The target is a VWFC domain-containing protein from Cucujiformia.

Target sequence: MKSVQEYFHITVSHLLLFTTVLQICNAVLETCDQSGILLYEDMGCKPSYDRAASNSRNSCPSKYDCLGLKKSSDHCFLRGKAYMLKQRVDSKLTAGLCDLGCSCQREEDKTKFKCATVNCPEWSVLEPPTGCYRKYSLDDCCYIREMCPPYENSTTCVYDGKVYKEGENFLPKNSCWRCVCQAGFRGKLEKPFCRRRSCGVQVKHQEKLQERCAPLYYKRIYRESDPLCCPVNWICSEGNEKISGQAQSTDKMCLFGQRLIRVGQKFEKTVQMPRNMTVTCECKIPPLLTCTTYVV

Starting binder: MRFKLRFVIVVDDDGDDEFYRLIERAFDRFFRRLRRSGIVEPRYEPFDSRFAYVMYGDDEDILFRIFREFLREIRDYLFPR

Every structure and binding outcome here is a computed prediction, with no affinity measurement behind it.

## Trial 1: D16Q/R68A/L71F

Does it help to remove charges at binder loop residue D16 and at R68 in helix 2, while enlarging nearby L71? The starting binder, our first working design, has no reliable placement on the target, so its contacts are unknown.

Result: The variant ranks worse. Its placement is also uncertain, leaving no contacts to explain why.

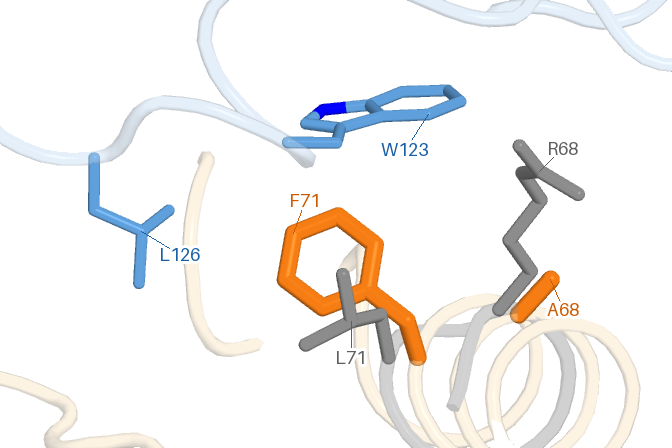
L71F and R68A near target W123 and L126, with the old binder overlaid on the new pose, old side chains gray, new ones orange and target residues blue. These views use one predicted model apiece and draw its polar contacts as dashes; some don't hold up in repeat predictions, and the text doesn't count them.

## Trial 2: D12N/L71F/I74T

What if L71F comes instead with a neutral amide at loop position 12 and a small polar residue at 74 in helix 2?

Result: Predicted binding is reduced, and the pose stays unresolved. Threonine favors helices less than isoleucine does, which may contribute.

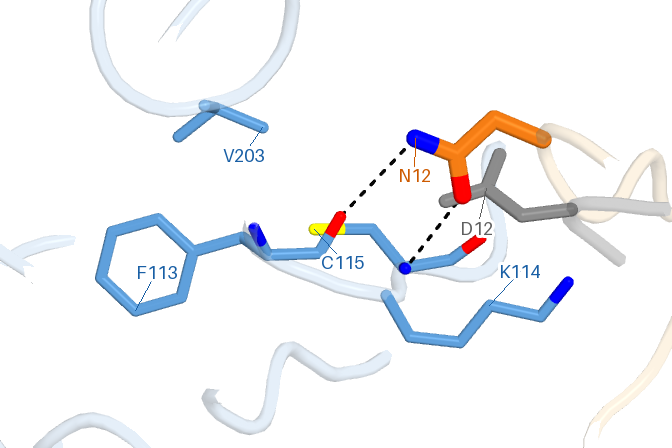
D12N with target F113, K114, C115 and V203.

## Trial 3: F7N/I9Q/R81K

Can strand 1 trade the hydrophobic F7 and I9 for amides, with lysine replacing the terminal arginine?

Result: The edits are predicted to be deleterious. No dependable pose emerges, but losing nonpolar side chains could weaken the strand's packing.

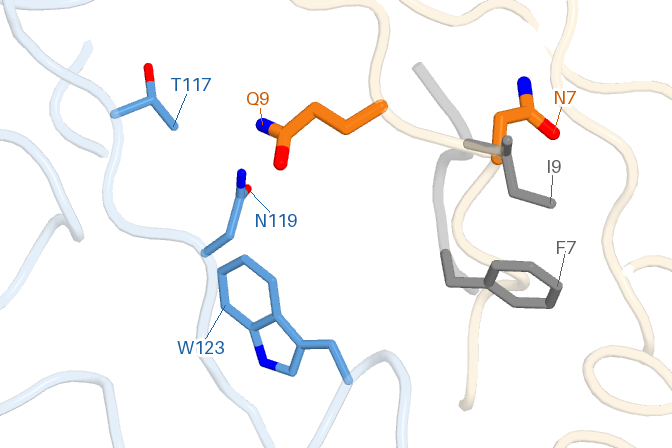
I9Q and F7N near target T117, N119 and W123, with the old binder overlaid on the new pose.

## Trial 4: D12L/D14W/F67M/L78M

How does the binder fare with hydrophobic residues replacing loop aspartates, and flexible methionines in helix 2?

Result: It ranks worse. The added nonpolar surface brings no settled binding mode.

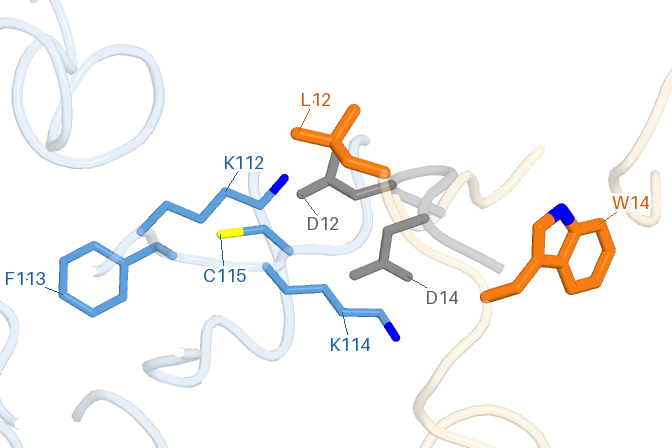
D12L and D14W with target K112, F113, K114 and C115.

## Trial 5: F64V/R68S/R75F

Does helix 2 benefit from smaller residues at 64 and 68 and an aromatic ring at 75?

Result: Predicted affinity decreases. With the docking still uncertain, the cause is unclear.

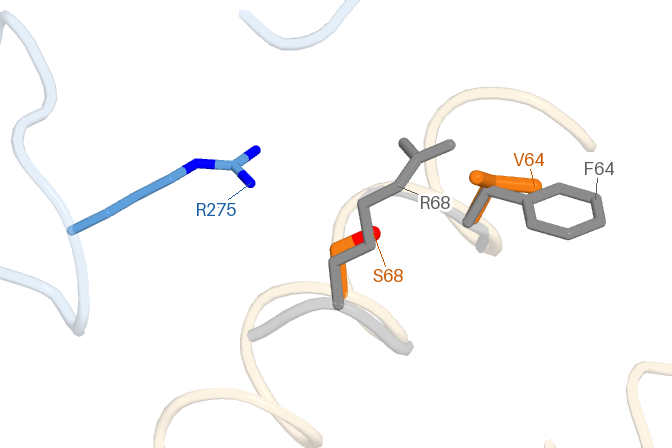
F64V and R68S near target R275, with the old binder overlaid on the new pose.

## Trial 6: D12A/F19Y/E60L

What happens when acids in the loop and helix 2 turn nonpolar, and F19 in helix 1 gains a hydroxyl?

Result: This combination ranks worse, without a trustworthy interface to interpret.

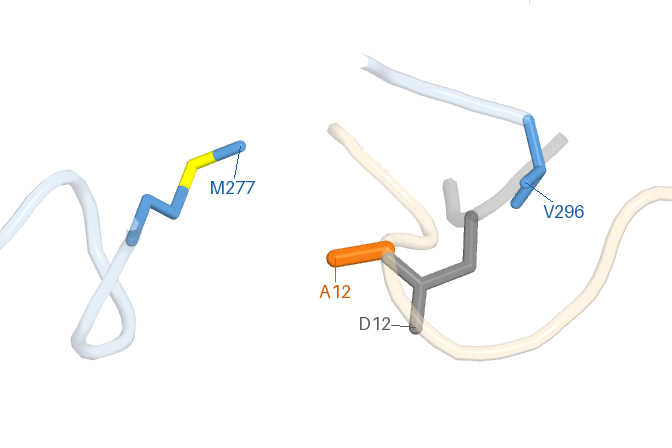
D12A near target M277 and V296, with the old binder overlaid on the new pose.

## Trial 7: F7M/V8I/D16A

Do hydrophobic swaps in strand 1 help, together with alanine at loop position 16?

Result: Predicted binding is reduced. The binder's position remains undefined, so contacts offer no explanation.

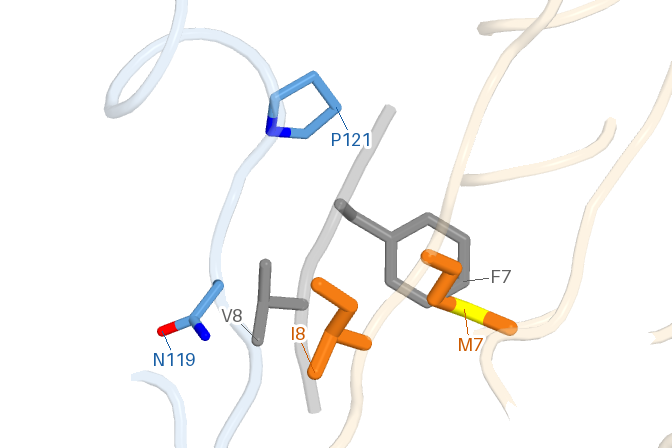
V8I and F7M with target N119 and P121.

## Trial 8: F19Y/F64V/L71P

What about pairing F19Y and F64V with a proline inside helix 2?

Result: The set is predicted to be deleterious, and the pose remains unreliable. Proline cannot donate a backbone hydrogen bond and may disrupt the helix. The starting binder is still the working design.

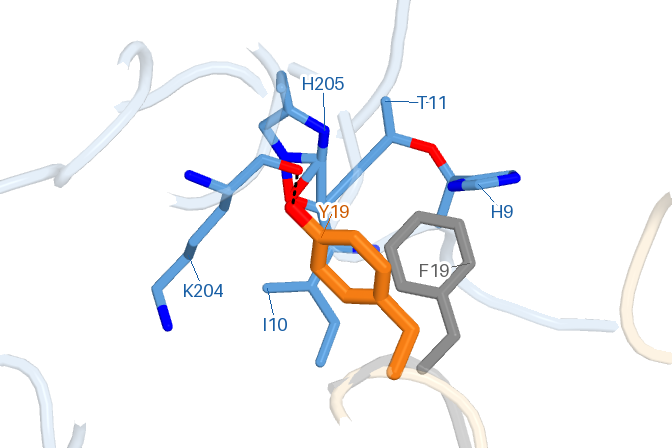
F19Y near target H9, I10, T11, K204 and H205, with the old binder overlaid on the new pose.

## Trial 9: R6P/F64H/R75Y/R81S

What follows from replacing arginines in strand 1, helix 2 and the tail, and putting histidine at 64? None of the old residues has an established partner.

Result: Predicted binding is improved, and this becomes the working design, with a well-defined pose. Binder P6 rests against target P121, S124 and V125, and H64 against Y143, I144 and R145. Y75 lies along target R88, S91, L100 and G101, hydrogen bonding to R88 and the backbone of V89 and S91. S81 only grazes R88.

Removing positive charge near target R88 may ease repulsion, while the rings supply packing surface. No edit can be credited alone.

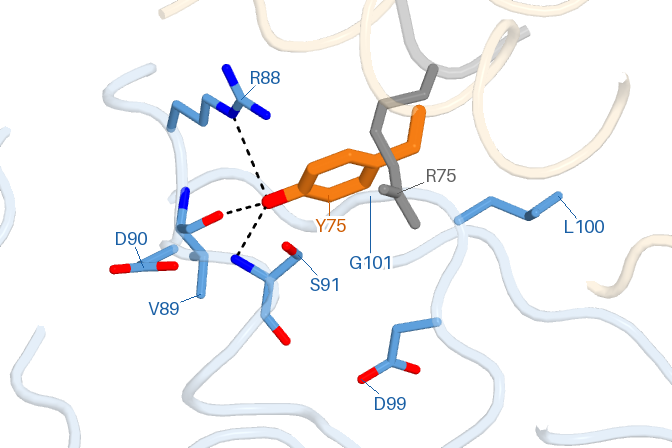
R75Y with target R88, V89, S91, L100 and G101.

## Trial 10: L5F/E18D/E60F

Is there room for phenylalanines at 5 and 60, alongside a shorter acid at 18? Binder L5 in strand 1 touches target P121, E60 in helix 2 hydrogen bonds to the backbone of target E146, and E18 in helix 1 has no lasting partner.

Result: Predicted affinity decreases sharply, and the defined pose is lost. F60 cannot make the side-chain hydrogen bond and may suit this charged patch poorly, while F5 could crowd P121. The working design stays as it was.

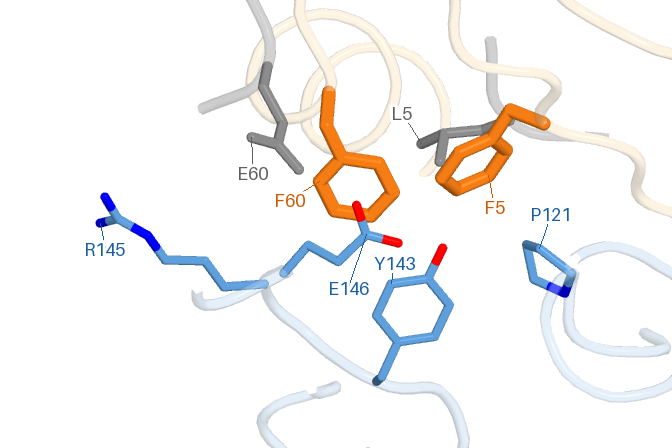
E60F and L5F with target P121, Y143, R145 and E146.

## Trial 11: I9V/Y75K/D76E

What if we shorten I9, exchange Y75 for lysine and lengthen D76? Binder I9 contacts target L100 and V118, Y75 packs and hydrogen bonds around R88 and S91, and its helix neighbor D76 forms a salt bridge with R88.

Result: The variant ranks better and is carried forward. V9 keeps only L100. K75 lies against target S91 and L100 and hydrogen bonds to T94 and the D99 backbone. E76 trades the salt bridge for a hydrogen bond to S91, while binder L71 loses touch with L100 and V118.

Lysine may fit because its carbon chain covers L100 while its tip reaches polar groups. Given the losses, contacts only partly explain the gain.

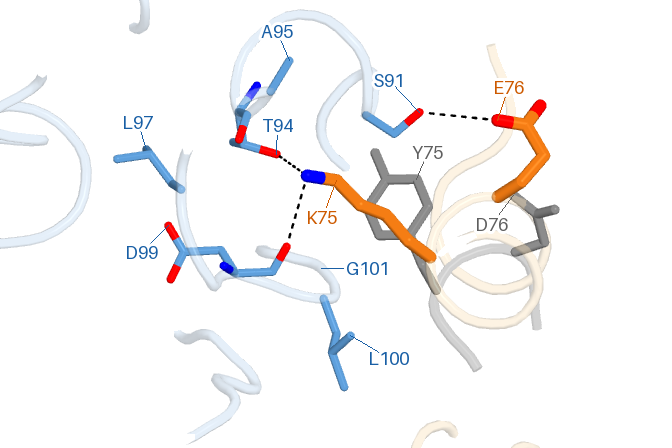
Y75K and D76E with target S91, T94, D99 and L100.

## Trial 12: F7Y/V10Q/F19R

Can strand 1 and helix 1 take more polar side chains? Binder F7 brushes target N119, V10 pairs backbone to backbone with T117, and F19 sits against K114 and C115.

Result: The design ranks far worse, can no longer be placed reliably, and is dropped. Arginine at 19 would put positive charge beside target K114 and replace a hydrophobic ring. Glutamine at 10 also favors strands less than valine, so either could contribute.

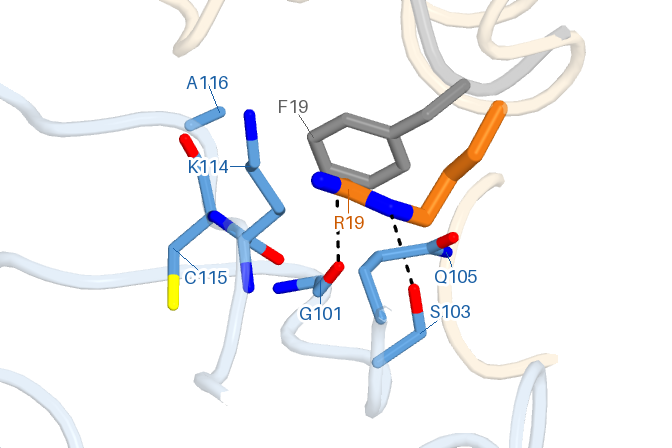
F19R with target S103, K114, C115 and A116.

## Trial 13: D13G/L22A/F79L

What do smaller side chains do here? Binder loop residue D13 skims target K114, and L22 in helix 1 skims R88. F79 in helix 2 covers R88, L100, G101 and C102, and its backbone hydrogen bonds to S91.

Result: The edits are predicted to be beneficial and join the working design. L79 keeps G101 and C102, and its backbone now bonds to R88. G13 lightly touches K112 and F113, A22 has no steady partner, and binder K75 stops packing against S91. Less bulk may let the helices settle near R88, though the contacts show no obvious gain.

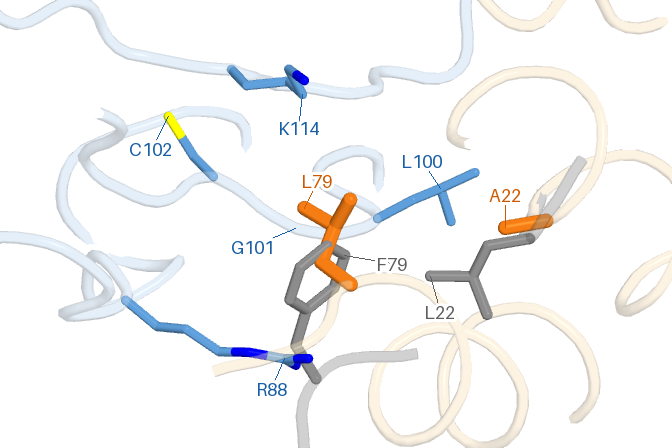
F79L and L22A near target R88, L100, G101 and C102, with the old binder overlaid on the new pose.

## Trial 14: I23A/Y53F/E60K

Does reversing the charge at 60 help, with trims in helix 1 and strand 3? Binder E60 lies against target R145, forms a salt bridge with it and hydrogen bonds to the E146 backbone. I23 just reaches A116, and Y53 has no regular target contact.

Result: Predicted affinity increases, and all three edits are kept. K60 forms a salt bridge with target E146, while A23 and F53 make no steady contact. The pose shifts: binder L5, V8 and D12 gain packing against P121, N119 and K114 respectively, while P6, F7 and F27 lose V125, V118 and L100.

Adjacent R145 and E146 offer a partner for either charge, which may explain why glutamate and lysine both appear in well-placed designs and phenylalanine does not.

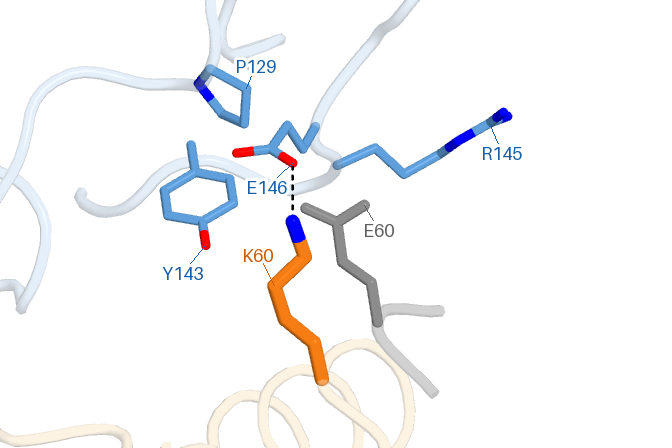
E60K with target P129, Y143, R145 and E146.

## Trial 15: R43E/M55L/P80N

Can residues without steady target contacts matter? Binder R43 is in strand 2, M55 in strand 3 and P80 at the end of helix 2.

Result: Predicted binding is improved, and the edits are kept. The new residues also lack steady contacts, but binder F19 gains packing against target R88, L78 a backbone hydrogen bond to R88, and L79 contact with D90. Binder E18 loses a salt bridge with K86. The effect is probably indirect, perhaps because removing proline lets the helix end adjust.

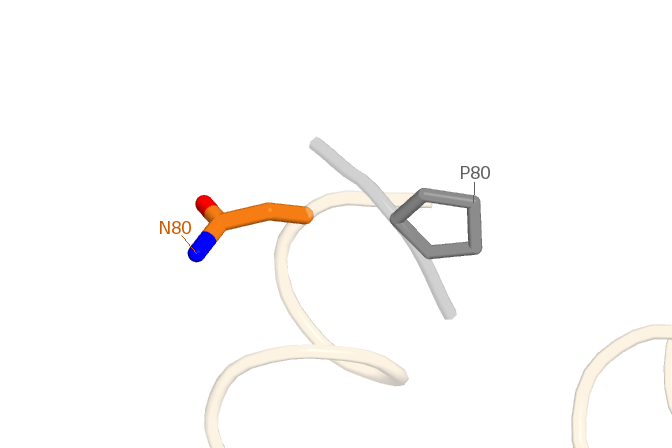
P80N, with no target residue close enough to be drawn.

## What the target wants

The design from trial 15 is the best overall, ranking far above the start with a confidently predicted interface.

Final binder: MRFKLPFVVVVDGDGDDEFYRAAERAFDRFFRRLRRSGIVEPEYEPFDSRFAFVLYGDDKDILHRIFREFLREIKEYLLNS

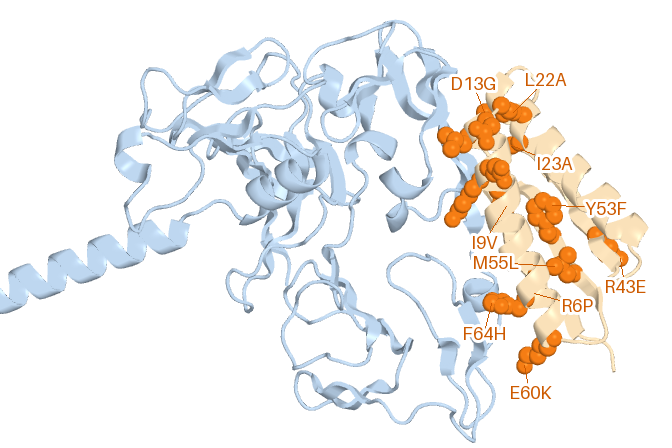
The whole final complex, with the target pale blue, the binder pale orange and side chains that differ from the start as orange spheres.

The predictions favor a binder that pairs with the target's strand, through backbone hydrogen bonds from binder V8, V10 and D12 to target N119, T117 and C115. Hydrophobic side chains surround this pairing. Binder F19 spans target G101 to S103 and K114 to A116, while V9, L71, I74, L78 and the stem of K75 gather around L100. Binder F67 covers V118, P121 and C142, and L5 and P6 meet P121 and V125.

Around that center, the modelled interface favors complementary charges: binder D17 with target K114, E18 with R88, K60 with E146 and R68 with D140. Histidine at 64 both packs against Y143 and I144 and bonds to the Y143 backbone. Near R88, the favored designs carry uncharged L79 and S81.

Because edits came in groups, the cautions are tentative. The predictions argue against aromatic bulk at 5 and 60, polar replacements at 7, 9, 10 and 19, and proline in the middle of helix 2.